How can a small protein hold on to a site that combines an exposed strand edge, greasy side chains and charges of both signs? On acylphosphatase from a Flavobacteriales bacterium, a binder has to supply backbone hydrogen bonds, cover nonpolar surface and accommodate those charges all at once. The structures and binding effects described here are all computed, not measured.

Target sequence: MEPMHLQLTIRGKVQGVFFRKSTHEEALRLGLSGTVGNLSDGSVQVHVQGDVVQVEKLLQWCRTGPPRAVVSSFETKGLPIANFSGFTVLR

The starting minibinder, 76 residues long: QMSIKYENIEITHIIDEPDSVSKEKARAATRALVREAYKVQRREERGILTSKSVREDHERLKKEFPEIDIKLVIRQ

Co-folded model of the target and the binder:
């Protein structure tokens, strides 16, 4: 199976609720690489790369996120394979 | 096969209010979106991606999940 690279943009009450930290923890548990960061429009953006099954699991988790998050929508975009060193929380 | 190079195609799927439907349907739609993104990525790498095939797949997704607002954005 070829790995996949997926960009997620998560909207709602998603900043200031530990979304980035929680996503980092979940991605490491699933063996995924990529990044998570806050965008200036209030969204959380995730780049996740790895096995398709594990990527799906991360997206399923991101639908709800950590307890205080309220996800109102999300966007998915497939991207070419990139070079990630582990999974990183962006500032 | 002159339709094979859509390097300028940027494909985005959007689900609005993903918890507005049953957990089972939301989970199934999410799985379907990941599978679609994977298919698109593989076709792009092979130089055979077309906007027609993406739109046809999108119509199938809308039929399978009529209660979920799945939007397709194609940028060229």
């Amino acid at each position: 199976m070829e790995p996949m690279h997926l960009q997620l943009t998560i909207r709602g009450k998603v900043q200031g609720v530990f979304f980035r930290k929680s996503t980092h923890e979940e991605a490491l548990r699933l063996g995924l690489s990529g990044t998570v960061g806050n965008l200036s429009d209030g969204s959380v953006q995730v780049h996740v790369q790895g096995d398709v099954v594990q990527v799906e699991k991360l997206l399923q988790w991101c639908r709800t996120g950590p307890p205080r998050a309220v996800v109102s929508s999300f966007e998915t975009k497939g991207l070419p394979i990139a070079n990630f060193s582990g999974f990183t929380v962006l500032r | 096969q002159m339709s094979i190079k859509y390097e300028n195609i940027e494909i985005t799927h959007i689900i609005d209010e993903p918890d507005s439907v049953s957990k089972e349907k939301a989970r199934a739609a999410t799985r379907a979106l990941v599978r679609e993104a994977y298919k698109v990525q593989r076709r792009e790498e092979r130089g055979i991606l077309t906007s027609k095939s993406v739109r046809e797949d999108h119509e199938r997704l809308k039929k399978e999940f009529p209660e979920i607002d799945i939007k397709l954005v194609i940028r060229q």

The binder's first strand pairs with the target at Phe74 and Thr76. Its first helix lies against the target helix bearing Glu56, Leu59, Gln60 and Arg63, and reaches the target's N-terminus.

## R27N/Q41L

What happens with R27N/Q41L in the first helix, where Arg27 contacts target Gln60 and Gln41 grazes target Leu79 and Ile81?

The variant comes out far behind the starting design in the prediction. It has no reliable placement on the target, so contacts cannot explain the result or single out either mutation.

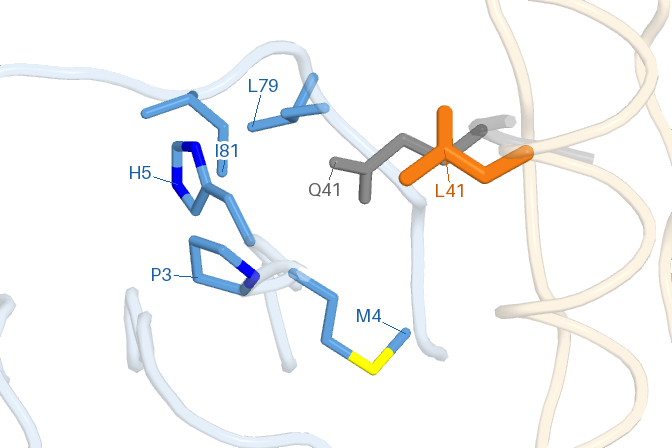
Q41L is shown with the old side chain in gray, the new one in orange, and target Pro3, Met4, His5, Leu79 and Ile81 in blue. The close-ups each come from a single predicted structure, whose polar contacts are dashed; the discussion ignores those that don't recur across predictions.

## I15V

Binder Ile15 pairs its backbone with target Phe74 and rests against that residue. What does trimming it by one carbon, I15V, do?

Predicted affinity increases, making this the best design so far. Val15 keeps both interactions, and binder Glu17 gains contact with target Val71, Ser72 and Phe74, though binder Val34 leaves target Leu59. The smaller side chain may let the end of the strand settle closer.

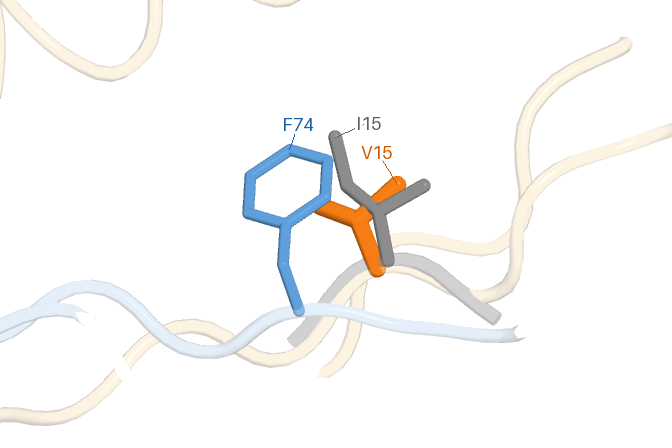
I15V is shown beside target Phe74.

## T30F/Q41N

On the binder helix, Thr30 touches target Leu59, Gln60 and Arg63, hydrogen-bonding to the last, while Gln41 meets target Leu79. How does T30F/Q41N fare?

The modelled interaction gets much weaker than with I15V alone. Phe30 reaches target Phe74 but gives up Gln60 and the hydrogen bond, and binder Val15 no longer rests against Phe74. Asn41 bonds to the target backbone at His5 and Leu79. The new ring may crowd the binder's strand, although its effect is not isolated.

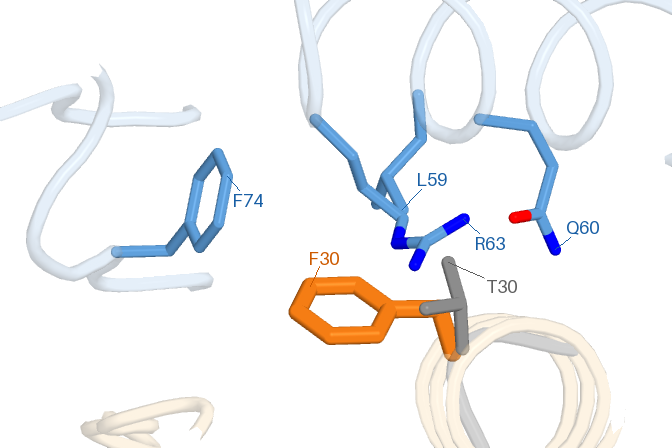
T30F is shown among target Leu59, Gln60, Arg63 and Phe74.

## I11W/H13Y

In the binder strand, Ile11 skims target residues 76 to 78, and His13 pairs with the backbone of target Thr76. What follows from I11W/H13Y?

The pair is predicted to impair binding. Trp11 contacts target Gly78 and Tyr13 keeps the backbone bond, while binder Glu17 loses its packing against target Val71 and Ser72. Larger rings may subtly reseat the strand, but either mutation could be responsible.

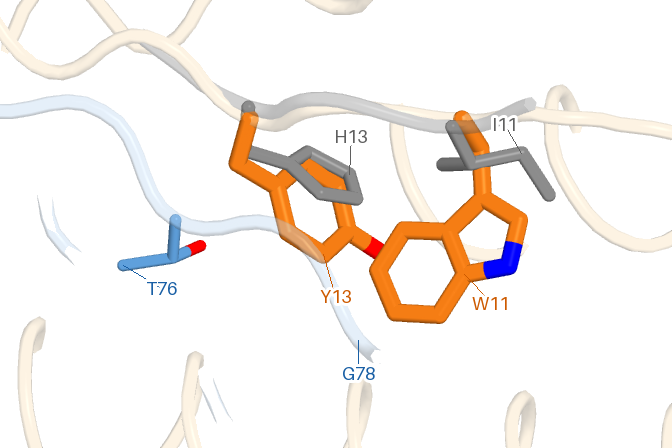
I11W and H13Y are shown with target Thr76 and Gly78.

## H13W/H58Y

What about H13W/H58Y, which changes the same partner of target Thr76 along with His58, a second-helix residue with no lasting target contact?

By the model, this variant is less likely to bind than the I15V design. Trp13 retains the backbone bond and Tyr58 stays off the target, but binder Glu17 loses target Val71 and Ser72, including a backbone bond to the serine. Bulk at position 13 is again a plausible but unproven cause.

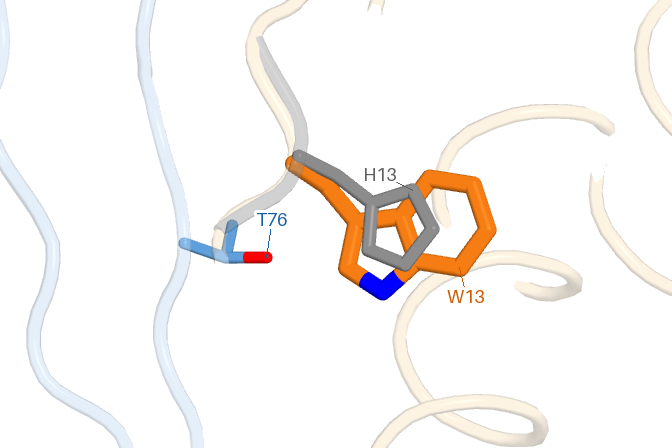
H13W is shown next to target Thr76.

## E10W/H13S/A26D

Binder Glu10 forms a salt bridge with target Lys77, His13 pairs with target Thr76, and Ala26 just reaches target Arg63. What does E10W/H13S/A26D do?

Predicted affinity decreases sharply. The binder shifts, with Ser13 bonding to target Phe74 in place of Thr76, Val15 losing Phe74, and Ile14 losing target Glu75. Trp10 touches Lys77 without a salt bridge, while Asp26 gains one with Arg63. The altered strand pairing probably costs more than that bridge returns, but cannot be traced to one mutation.

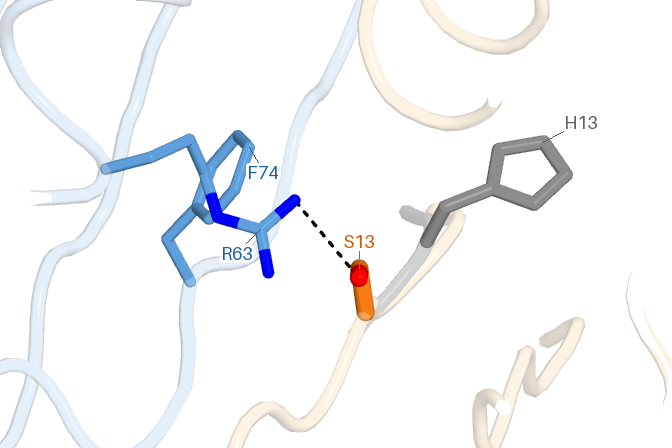
H13S is shown with target Arg63 and Phe74, the old binder overlaid on the new pose.

## I11V/K23E

Binder Ile11 makes only glancing contact with the target strand, and Lys23 on the helix has no regular partner. How does I11V/K23E compare with the I15V design?

It comes out ahead in the prediction, and both mutations join I15V in the best design so far. Val11 remains peripheral, whereas Glu23 forms a salt bridge with target Arg63. Binder Val34 regains target Leu59, and Gln41 bonds to the backbone of target Pro3. The charge reversal is the likelier contributor, though it is not tested alone. Binder Glu17 loses target Val71 and Ser72 here too, so that loss by itself hardly explains the earlier setbacks.

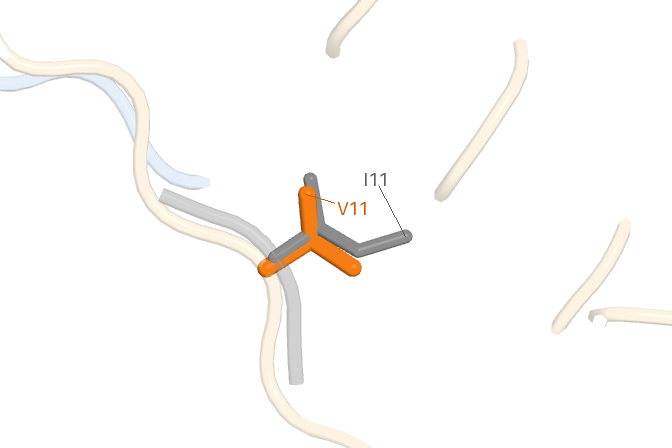
I11V is shown with no target residue near enough to draw.

## R43A

Binder Arg43 has no persistent contact with the target. Does R43A matter?

Predicted affinity is essentially unchanged, and the mutation is not kept. Ala43 also finds no partner, consistent with a position outside the interface.

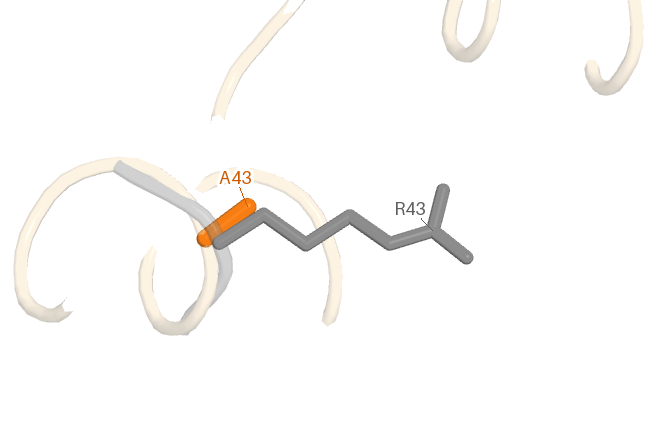
R43A is shown with no target residue in drawing range.

## A26Q/L33K

On the binder helix, Ala26 brushes target Arg63 and Leu33 lies against target Phe74. What is the effect of A26Q/L33K?

The variant is far less likely to bind, by the model. No dependable bound arrangement emerges, so there are no new contacts to interpret. Putting a charge where leucine covered an aromatic ring could be costly, but Gln26 may share the blame.

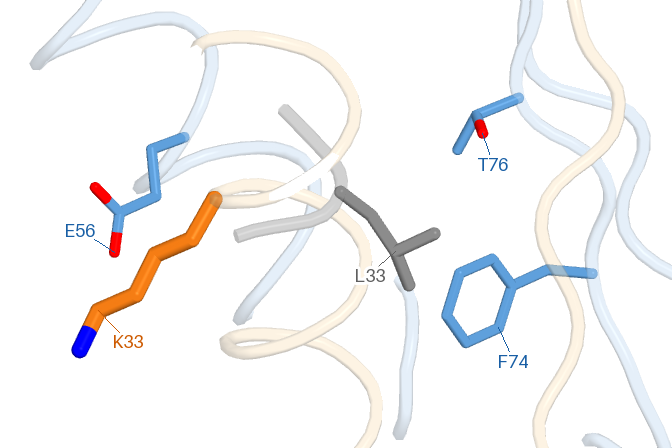
L33K is shown with target Glu56, Phe74 and Thr76, the variant overlaid on the earlier design's pose.

## E10D/V34W

In the best design so far, Glu10 only grazes target Lys77, and Val34 sits against target Met4, Glu56 and Leu59. What comes of E10D/V34W?

The prediction puts the two designs about level, and neither mutation is retained. Asp10 forms a salt bridge with Lys77. Trp34 trades Leu59 for target Val52 and Val55, bonding to the Val52 backbone. Binder Glu17 loses a salt bridge with target Arg63, which may offset these gains.

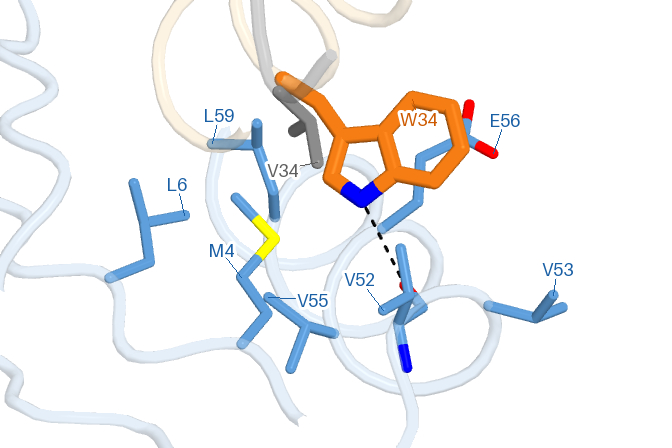
V34W is shown among target Met4, Leu6, Val52, Val53, Val55, Glu56 and Leu59.

## R27T

Binder Arg27 leans on target Gln60 and bonds to it through its own backbone, but lies near the like charge of target Arg63. What does R27T change?

The modelled interaction stays about as strong, so Arg27 remains. Thr27 hydrogen-bonds to Gln60 and removes the repulsion, but Arg63 loses its bridge to binder Glu23 and its packing with binder Thr30. These effects may cancel.

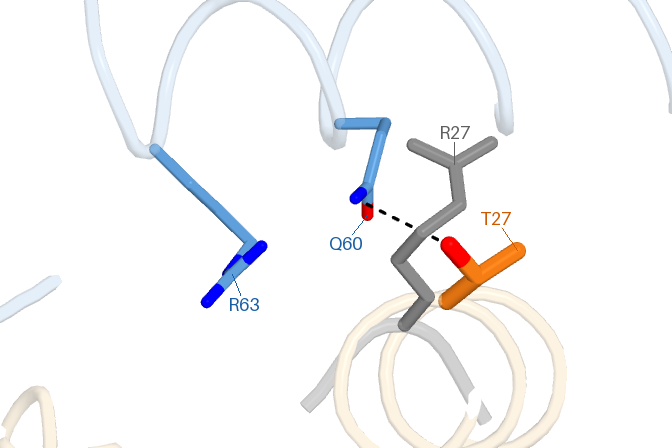
R27T is shown with target Gln60 and Arg63.

## R27E

And if R27E reverses the charge of that same arginine beside target Gln60 and Arg63?

Predicted binding neither improves nor suffers appreciably, and the mutation is set aside. Glu27 preserves both interactions with Gln60 but makes no salt bridge with Arg63. Charge at this position seems to count for little.

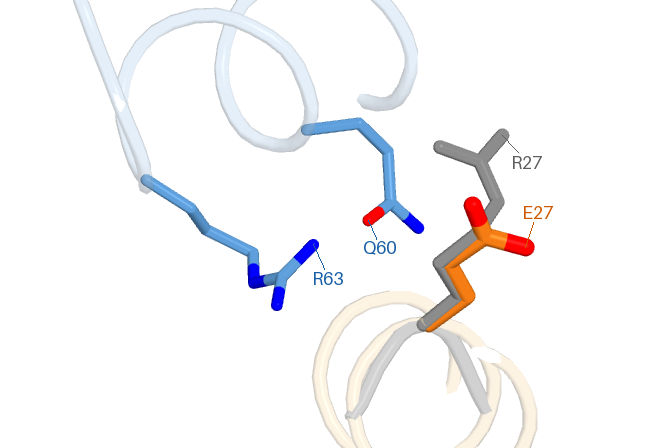
R27E is shown beside target Gln60 and Arg63.

## V34N

How does the site respond when V34N makes the binder's valine against target Met4, Glu56 and Leu59 polar?

Predicted affinity holds roughly steady, and Val34 stays. Asn34 keeps those neighbors and bonds to the backbone of target Val52, while binder Glu17 loses its bridge to target Arg63. The new bond may only repay the cost of taking an amide out of water.

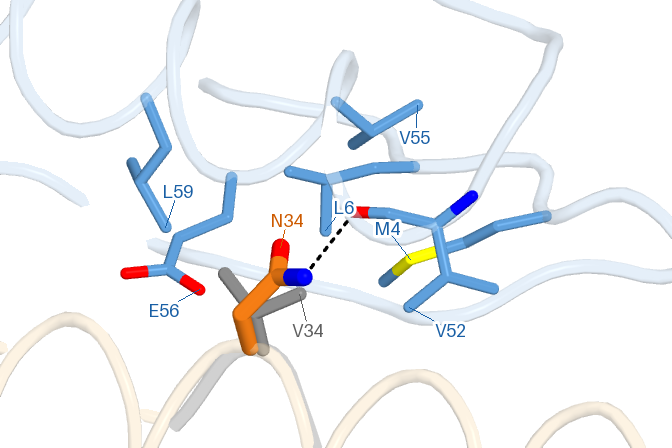
V34N is shown among target Met4, Leu6, Val52, Val55, Glu56 and Leu59.

## D16F

Asp16, at the end of the binder strand, lightly touches target Ser72 and Ser73. What does D16F bring?

The variant roughly ties the best design so far in the prediction and is not adopted. Phe16 rests on Ser73, a small polar residue that probably offers a ring little hydrophobic surface.

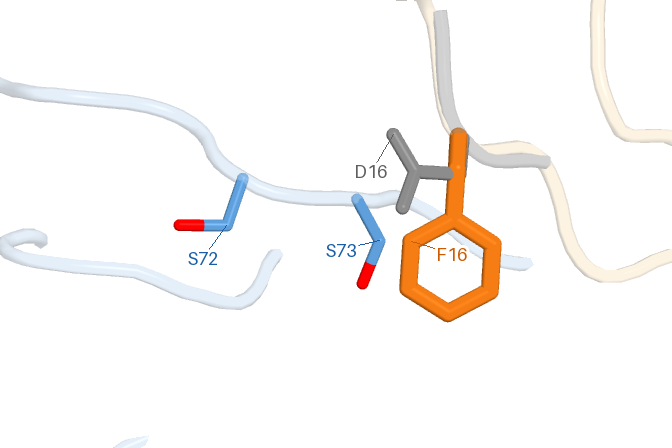
D16F is shown with target Ser72 and Ser73.

## V34R

Binder Val34 touches the acidic target Glu56 as well as Met4 and Leu59. How does V34R do?

The computed binding strength scarcely moves, so valine is retained. Arg34 keeps those contacts, adds target Val52 and forms a salt bridge with Glu56. Dehydrating and ordering a long charged side chain may consume what the bridge provides.

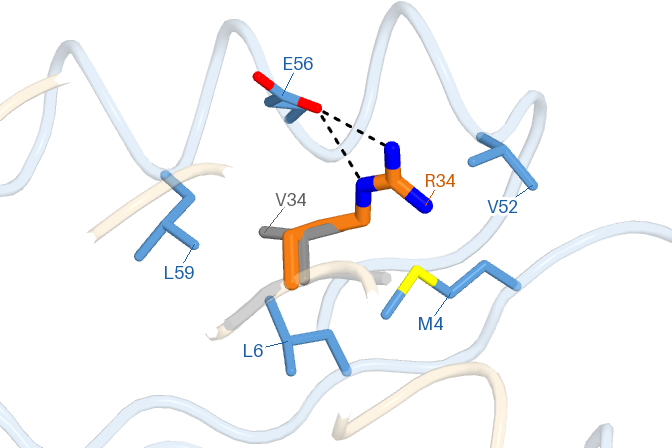
V34R is shown among target Met4, Leu6, Val52, Glu56 and Leu59.

## D16K/E17I/E44I

Binder Asp16 skims target Ser72 and Ser73, Glu17 in the adjoining loop bridges to target Arg63, and Glu44 on the helix meets target Pro80. What results from D16K/E17I/E44I?

The modelled interaction gets stronger, and all three mutations are kept. Lys16 remains marginal, Ile17 exchanges Arg63 for target Phe74, and Ile44 lies against Pro80. Binder Thr30 also regains its hydrogen bond to Arg63. Isoleucine plausibly suits both nonpolar rings better than glutamate does, but the individual contributions are unresolved.

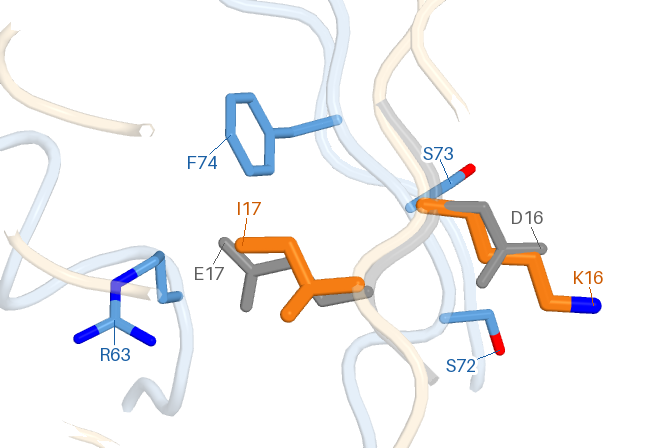
E17I and D16K are shown with target Arg63, Ser72, Ser73 and Phe74.

## The overall picture

The best design overall carries I11V/I15V/D16K/E17I/K23E/E44I. It comes out far ahead of the start in the prediction, with a confidently modelled interface.

Its sequence: QMSIKYENIEVTHIVKIPDSVSEEKARAATRALVREAYKVQRRIERGILTSKSVREDHERLKKEFPEIDIKLVIRQ

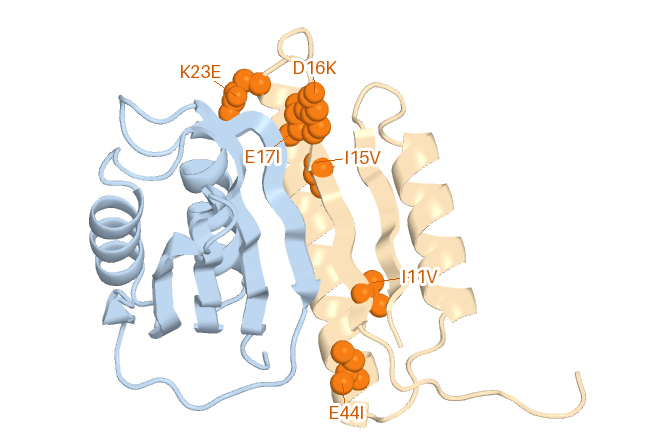
The whole complex is shown with the target in pale blue, the binder in pale orange, and side chains that differ from the start as orange spheres.

What does this target want from a binder?

The predictions favor a strand whose positions 13 and 15 pair with the backbone of target Thr76 and Phe74, with binder Val15, Ile17 and Leu33 gathering aliphatic side chains around Phe74. Along the helix, they favor a compact hydrogen-bonding Thr30, and Tyr38 and Gln41 bonding to the backbone near the target's N-terminus. An acid at binder position 23 facing target Arg63 and a nonpolar residue at 44 against target Pro80 both belong to favored combinations. Binder Glu10 and Arg31 add salt bridges to target Lys77 and Glu56.

Binder positions 16, 27, 34 and 43 tolerate quite different side chains, and extra contacts at 16 or 34 do not in themselves raise predicted affinity. The predictions disfavor variants with large rings at 11, 13 or 30, lysine at 33, a replaced Gln41 or a shifted strand pairing, although each of these warnings comes from mutations made in combination.